# Design review: a minibinder against a putative pre-16S rRNA nuclease

The binder covered a surface built from the target's strands, the loops beside them and the end of a helix, where nonpolar side chains lay among polar and charged ones. The target was a putative pre-16S rRNA nuclease from Gammaproteobacteria, and the 76-residue minibinder met it mainly through its second and third helices.

Target sequence: MPEAADRTLLGFDLGTHRIGVAIGQELTQSARPLTTIQRKNRQADWQQIETLLQEWGAEAAVVGIPLQQDGSEQEMSRLSRKFSNQLRGRFNLTVYEVDERLTSVEAESIIRNNRGQRRSMEERDIDAIAATRILQSWFNL

Starting binder: DEEESDKDEIDELYKEMKESNDPAEKYKLLQIIIKIAFNGDFPDKEFLKYYKMFLKARREYKKSKEREEKEKELEQ

Here is the predicted structure of the unmutated complex.
Amino acid sequence: MPEAADRTLLGFDLGTHRIGVAIGQELTQSARPLTTIQRKNRQADWQQIETLLQEWGAEAAVVGIPLQQDGSEQEMSRLSRKFSNQLRGRFNLTVYEVDERLTSVEAESIIRNNRGQRRSMEERDIDAIAATRILQSWFNL
Amino acid sequence: DEEESDKDEIDELYKEMKESNDPAEKYKLLQIIIKIAFNGDFPDKEFLKYYKMFLKARREYKKSKEREEKEKELEQ
Repeated sequence: MPEAADRTLLGFDLGTHRIGVAIGQELTQSARPLTTIQRKNRQADWQQIETLLQEWGAEAAVVGIPLQQDGSEQEMSRLSRKFSNQLRGRFNLTVYEVDERLTSVEAESIIRNNRGQRRSMEERDIDAIAATRILQSWFNL
Repeated sequence: DEEESDKDEIDELYKEMKESNDPAEKYKLLQIIIKIAFNGDFPDKEFLKYYKMFLKARREYKKSKEREEKEKELEQ
């Protein structure tokens, strides 16, 4: 009898200066913020990403693709797809991509509840919360 | 109040998990714990602590299953 999926996934929100990271579990179909990675000279800190993948036993990743409202690509869309390919190539990682225009009410409700309990001094967590939206949207597909 | 109720439930499950000698039962209990923790209003650091416990239990369960499969092969 096949066991239910229990993979750990990381969600990524690629920004110009920072990368938001979320953690999720297939059993719960839920995501929570994990951390935010600083980009030095617009380069991802691949050492820190590798450390996170190993520390949390990530088996797959989800990357948000910031499409324009009409569905067309933009520069950050291209950079996000490049980031997905780098994750795949560097870590032999399964990577899913999510259209960031697809935000669900359930995903936003879960994030708002978590934010309602958050400390006011977690400004860097804004990016990690955005990554949580991305990962939660993928679970809701 | 919900945080206290969720914490009390997790504490009871954790105690039951620690009393068990069965890796499958431990893993099942920690699956329940992380379901509660994902929905709870815990600080992120506390949630991540429970998640690491879940990962450990999953790892030990999978090792236990691998040993059982090898023992069955040797009994053939």

Nothing was measured: the complexes were predicted, and effects on binding were computed from their interfaces. Each variant was built on, and compared with, the best design so far, called the reference. All replacements were in the binder.

## The third helix and the preceding loop

The first variant combined p.Leu55Asn and p.Lys62Arg, and predicted binding was stronger. Leu55 had rested against target Trp56, whereas Asn55 hydrogen-bonded to that residue's backbone. Lys62 had only grazed target Asp6, but Arg62 formed salt bridges with target Asp6 and Glu59. Both suited this polar, acidic edge, though their contributions could not be separated. The pair entered the reference.

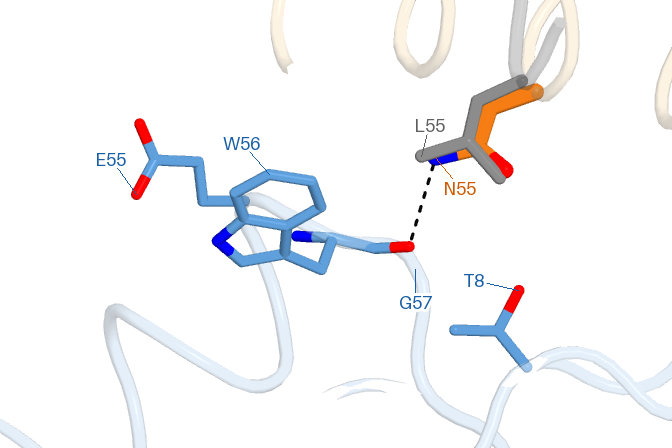
p.Leu55Asn near target Thr8, Glu55, Trp56 and Gly57, with the old side chain gray, the new one orange and target residues blue. The close-ups each come from a single predicted structure, whose polar contacts are dashed; some don't hold up in repeat predictions, and the text doesn't count them.

With p.Phe42Gln and p.Tyr51Trp, predicted affinity fell sharply. Gln42 lacked the backbone hydrogen bond from Phe42 to target Arg32. Trp51 still packed well and bonded to the backbone of target Trp56, but gave up the tyrosine's hydrogen bonds to target Thr8 and Gln25. Either loss could have mattered.

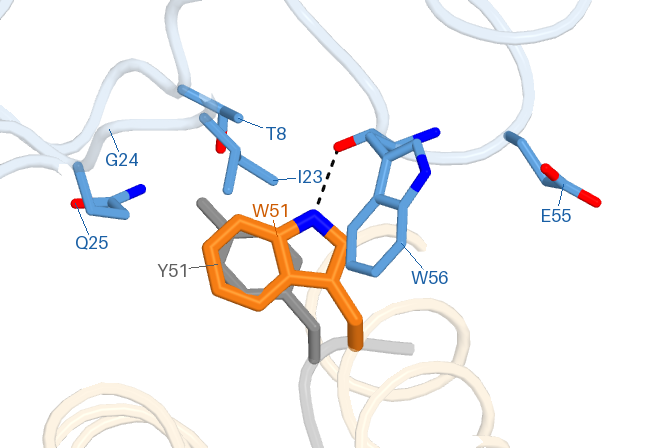
p.Tyr51Trp among target Thr8, Ile23, Gln25 and Trp56.

## The second helix

The replacement p.Lys28Arg left the modelled interaction essentially unchanged. Neither side chain made lasting contact with the target, so the shared positive charge had no steady partner. Lys28 stayed.

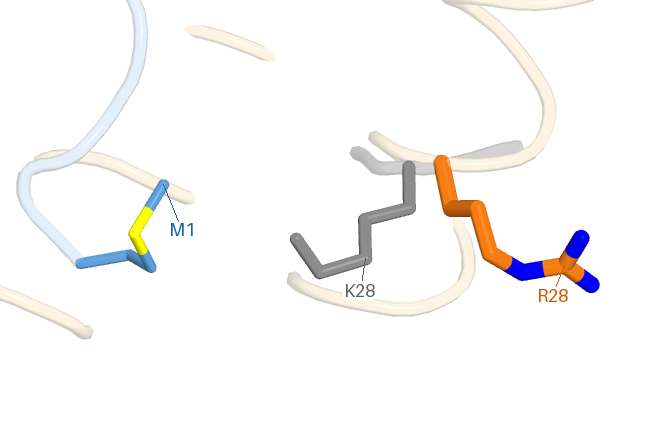
p.Lys28Arg with target Met1.

Predicted binding was much weaker with p.Phe38Tyr. Phe38 had lain across target Gly24, Gln25, Ser30, Ala31 and Arg32; the tyrosine lost Ser30 and Ala31 and picked up Thr28. The site may have had little tolerance for an added hydroxyl.

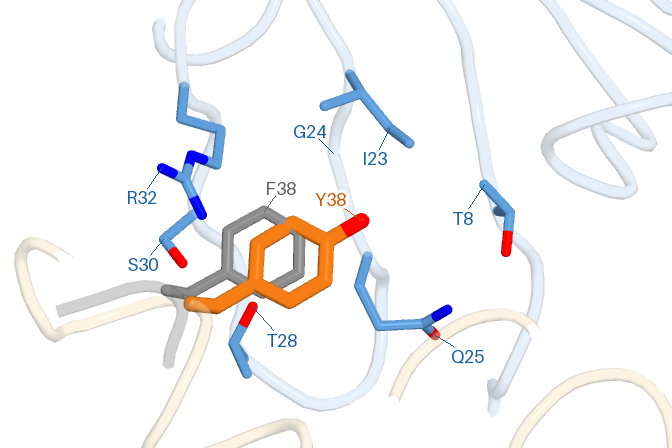
p.Phe38Tyr near target Gly24, Gln25, Thr28, Ser30 and Arg32.

## The target-facing side of the third helix

Pairing p.Tyr51Trp with p.Arg58Leu made the modelled interaction far weaker. Trp51 again lacked the bonds to target Thr8 and Gln25. Arg58 had hydrogen-bonded to target Thr8 and the backbones of Asp6 and Gly57, and formed a salt bridge with Glu59. Leucine, with no polar group, only brushed target Asp6 and Gln25. Extra packing elsewhere apparently could not repay these losses.

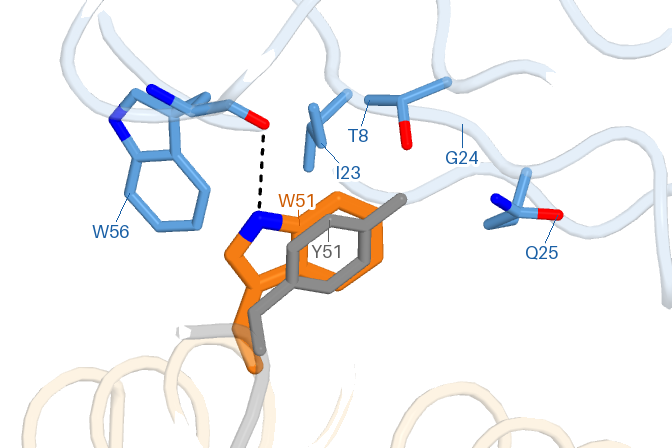
p.Tyr51Trp beside target Thr8, Ile23, Gln25 and Trp56.

Predicted affinity dropped steeply with p.Asp41Gln and p.Phe54Asn. Position 41 had no steady target contact in either form. Phe54 had covered target Gln25 and Leu27, while the small, polar Asn54 hardly reached the surface. The binder shifted, and its Phe38 left target Gly24 and Gln25, suggesting that the ring at 54 had helped seat it.

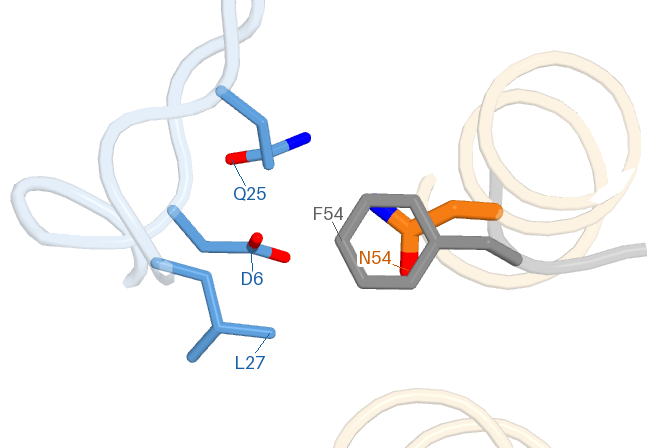
p.Phe54Asn near target Asp6, Gln25 and Leu27.

A variant carrying p.Arg58Tyr and p.Tyr61His showed much weaker predicted binding. Tyr58 hydrogen-bonded to target Asp6 and Glu59 but lacked arginine's charge and its bonds to Thr8 and Gly57. Binder Arg62 also lost its salt bridge to target Asp6. Position 61 had no persistent contact before or after, making the disrupted network the likelier cause.

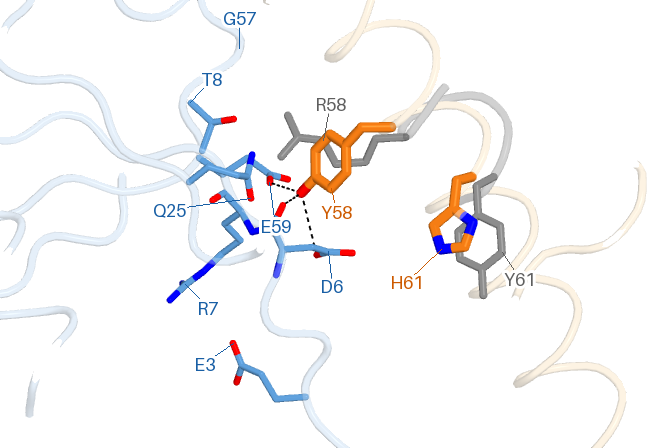
p.Arg58Tyr and p.Tyr61His near target Glu3, Asp6, Thr8, Gly57 and Glu59.

## The strand surface and its rim

The modelled interaction weakened greatly with p.Phe38Ser and p.Phe54Tyr. Serine touched only target Thr28, vacating the patch that Phe38 had covered. Tyr54 kept its packing and added hydrogen bonds to target Asp6 and Gln25. The missing ring was the obvious suspect, although the tyrosine could also have contributed.

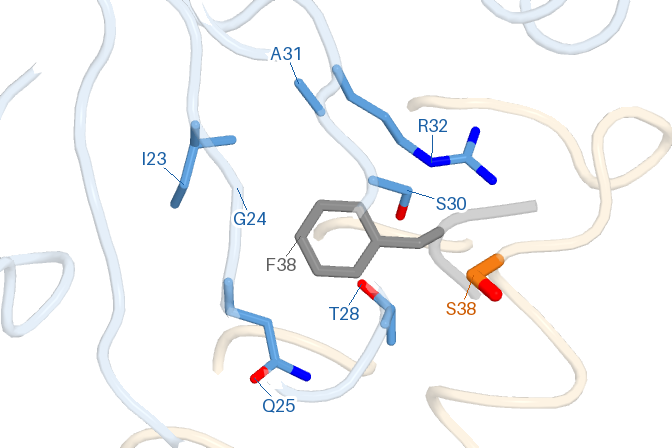
p.Phe38Ser over target Gly24, Gln25, Ser30, Ala31 and Arg32.

With p.Lys52Gln, predicted affinity rose. Both lysine and glutamine only skimmed target Glu55, and binder Tyr51 lost its contact with target Ile23, so the contacts did not explain the gain. Gln52 was carried forward in the new reference.

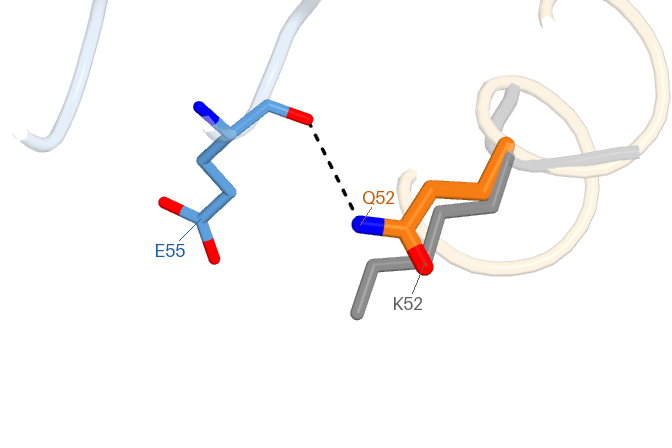
p.Lys52Gln beside target Glu55.

On that reference, p.Phe38Tyr made predicted binding far weaker. This time the tyrosine kept all of the phenylalanine's partners and added target Thr28, so lost contacts could not account for the result. The cost may have come from pressing a hydroxyl, which is costly to strip of water, against a closely fitted surface.

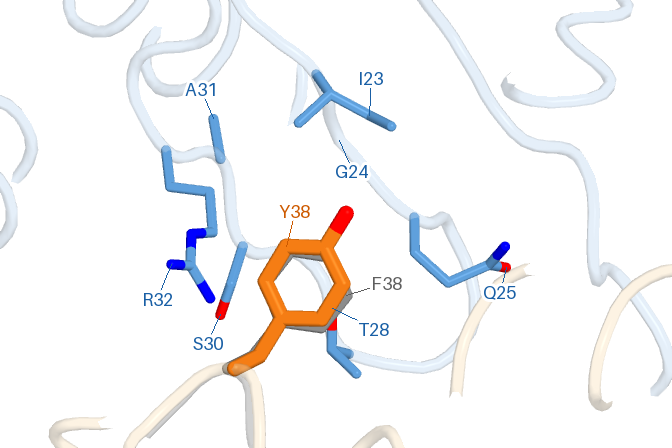
p.Phe38Tyr over target Gly24, Gln25, Thr28, Ser30, Ala31 and Arg32.

Introducing p.Ala37Pro and p.Phe42Pro caused a large fall in predicted affinity. Ala37's light touch on target Arg32 disappeared, as did the backbone hydrogen bond from position 42. The binder moved, pulling its Phe38 off target Gly24, Gln25 and Ser30. Proline restricts the backbone and lacks an amide hydrogen, so either replacement could have distorted the helix end and loop.

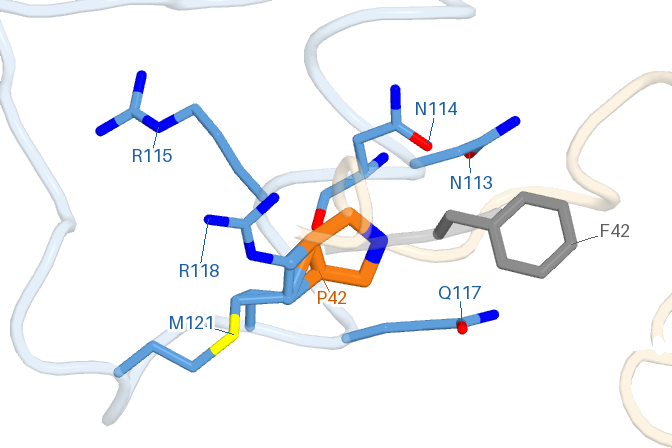
p.Phe42Pro near target Asn114, Arg115 and Arg118, with the old binder laid onto the new pose.

For p.Phe38His with p.Arg58Phe, the modelled interaction was much weaker. No reliable arrangement of the complex emerged, so new contacts could not be assigned. Chemically, the pair put a smaller, polar ring on the strand surface and removed a positive charge from the acidic edge.

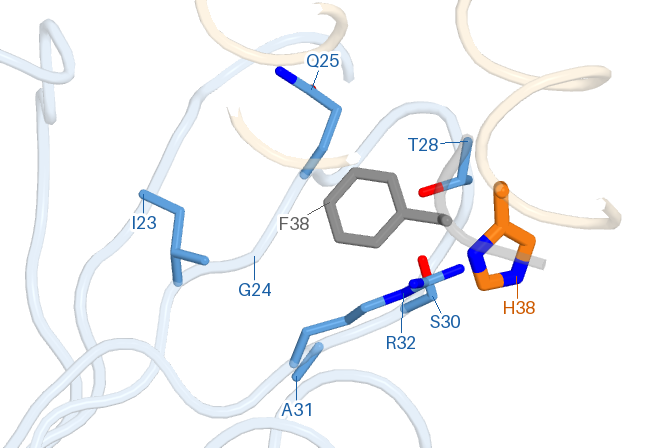
p.Phe38His with target Gly24, Gln25, Ser30, Ala31 and Arg32.

Predicted binding was weaker with p.Phe38Tyr and p.Leu48Lys. Tyr38 retained the ring's packing and hydrogen-bonded to the backbone of target Ile23. Like leucine, Lys48 lay against target Glu55 and Trp56, but it added a salt bridge to Glu55. The decline was milder than with Tyr38 alone, suggesting that the lysine offset part of the cost.

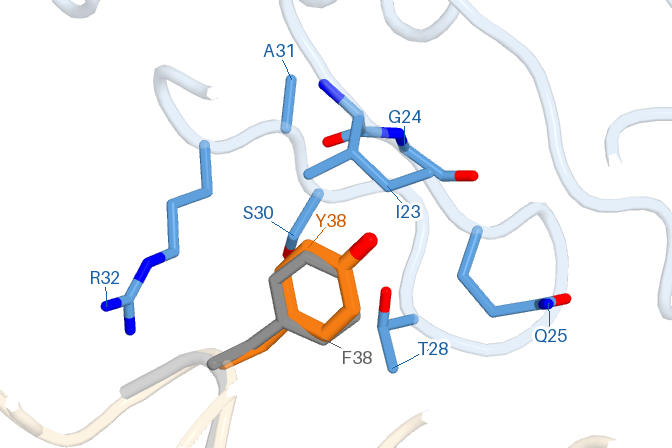
p.Phe38Tyr near target Ile23, Gly24, Gln25, Ser30 and Arg32.

The combination of p.Ala37His and p.Phe54Tyr lowered predicted affinity substantially. His37 made a backbone hydrogen bond to target Arg32, which alanine had merely grazed. Tyr54 kept its packing on target Gln25 and Leu27 and added a hydrogen bond to Gln25. These apparent gains left the outcome unexplained.

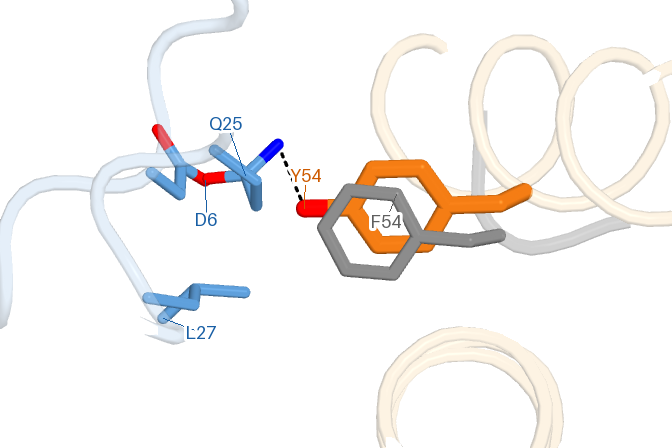
p.Phe54Tyr beside target Asp6, Gln25 and Leu27.

## Around target Trp56 and along the third helix

The modelled interaction got weaker with p.Tyr51Val. Valine still touched target Trp56, but lost the packing on Thr8 and the hydrogen bonds to Thr8 and Gln25. Binder Phe38 and Phe54 also lost contacts. Since both valine and tryptophan lacked those bonds, the site seemed to reward tyrosine's reach and hydroxyl together.

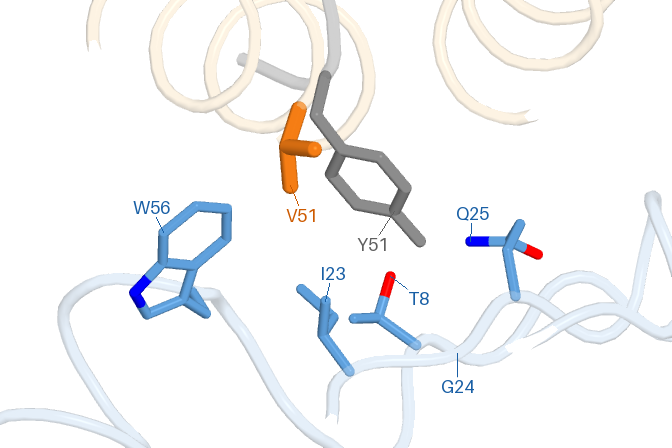
p.Tyr51Val among target Thr8, Ile23, Gln25 and Trp56.

Together, p.Leu48Ala and p.Arg62Lys made predicted binding much weaker. Ala48 touched target Trp56 but no longer reached Glu55, while Lys62 preserved the salt bridges to target Asp6 and Glu59. Binder Phe38 lost some packing, and binder Tyr51 lost its bond to target Gln25. Shortening residue 48 may have loosened the interface, though neither replacement was tested alone.

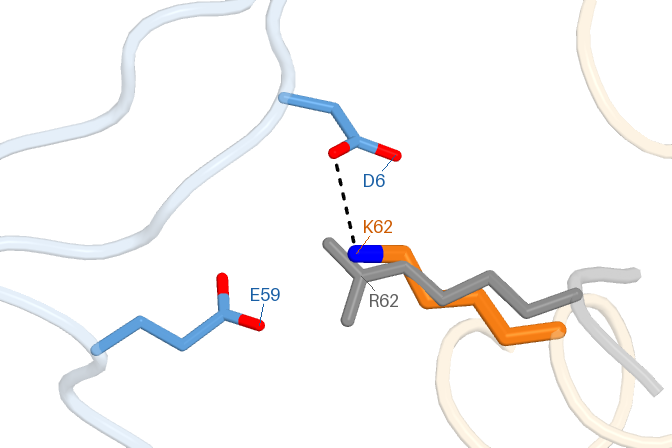
p.Arg62Lys with target Asp6 and Glu59.

Predicted affinity rose with p.Asp6Asn and p.Leu48Lys. Binder residue 6, in the first helix, made no steady target contact in either form. Lys48 kept leucine's packing on target Trp56 and formed a salt bridge with Glu55, while binder Phe47 and Tyr51 gained contact with target Ile23. Lysine's long hydrocarbon stem and charged tip plausibly served both neighbours, although a contribution from Asn6 could not be excluded. Both replacements joined the reference.

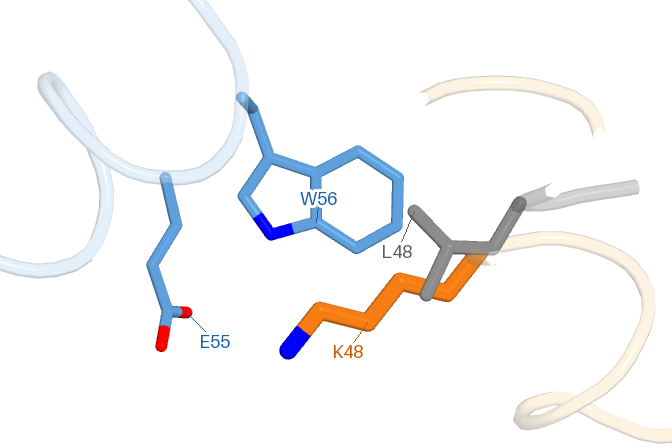
p.Leu48Lys against target Glu55 and Trp56.

After p.Lys70Arg, predicted binding was about the same. This position lay farther along the third helix, and neither side chain engaged the target. Lys70 was retained.

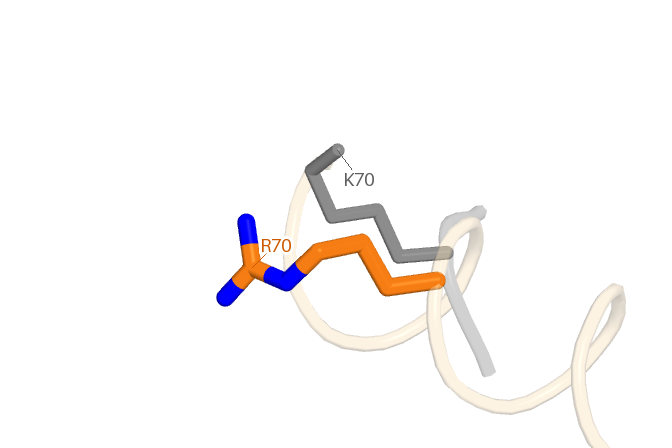
p.Lys70Arg, with no target residue close enough to be drawn.

On its own, p.Phe54Tyr made the modelled interaction weaker. Both rings packed on target Gln25, so the contacts offered no explanation. Tyr54 had now appeared only in variants with lower predicted affinity, whether or not it formed hydrogen bonds, which suggested that the hydroxyl was a burden here.

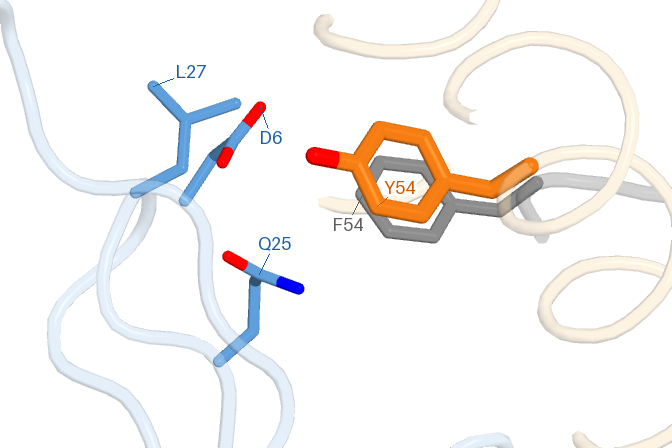
p.Phe54Tyr near target Asp6, Gln25 and Leu27.

## What this surface asks of a binder

The best design carried p.Asp6Asn, p.Leu48Lys, p.Lys52Gln, p.Leu55Asn and p.Lys62Arg. Its interface was confidently modelled, and its predicted binding was far stronger than that of the starting design.

Final binder: DEEESNKDEIDELYKEMKESNDPAEKYKLLQIIIKIAFNGDFPDKEFKKYYQMFNKARREYRKSKEREEKEKELEQ

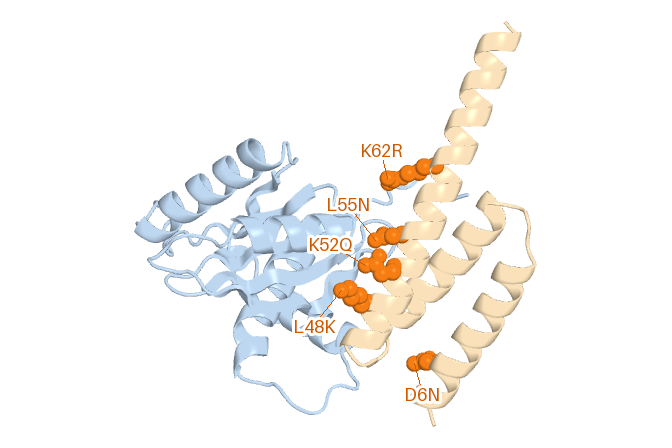
The final complex, with the target pale blue, the binder pale orange and side chains that differ from the start as orange spheres.

The predictions favored an aromatic centre with specific chemistry at each position. Binder Phe38 covered target Gly24, Gln25 and Ser30 to Arg32, and Phe54 rested on target Gln25; both fared best without a hydroxyl. Binder Tyr51 put its hydroxyl to use, bonding to target Thr8 and Gln25 while its ring packed on Ile23 and Trp56. Binder Phe47 and Asp44, never varied, supplied further packing and salt bridges to target Arg32 and Arg118, respectively.

Around that centre, the favored designs placed long, positive side chains beside target acids: Arg58 and Arg62 at the Asp6 and Glu59 edge, and Lys48 beside Glu55. They also had Asn55 bonding to the backbone of target Trp56. Charge was not favored everywhere, since neutral glutamine outperformed lysine at binder position 52.

The predictions argued against tyrosine at binder positions 38 and 54 and valine at 51. With less certainty, because the replacements came in pairs, they also disfavored small or polar side chains at 38 and 54, tryptophan at 51, alanine at 48, uncharged residues at 58, and changes at 37 and 42, including prolines. An added hydrogen bond did not by itself signal higher predicted affinity.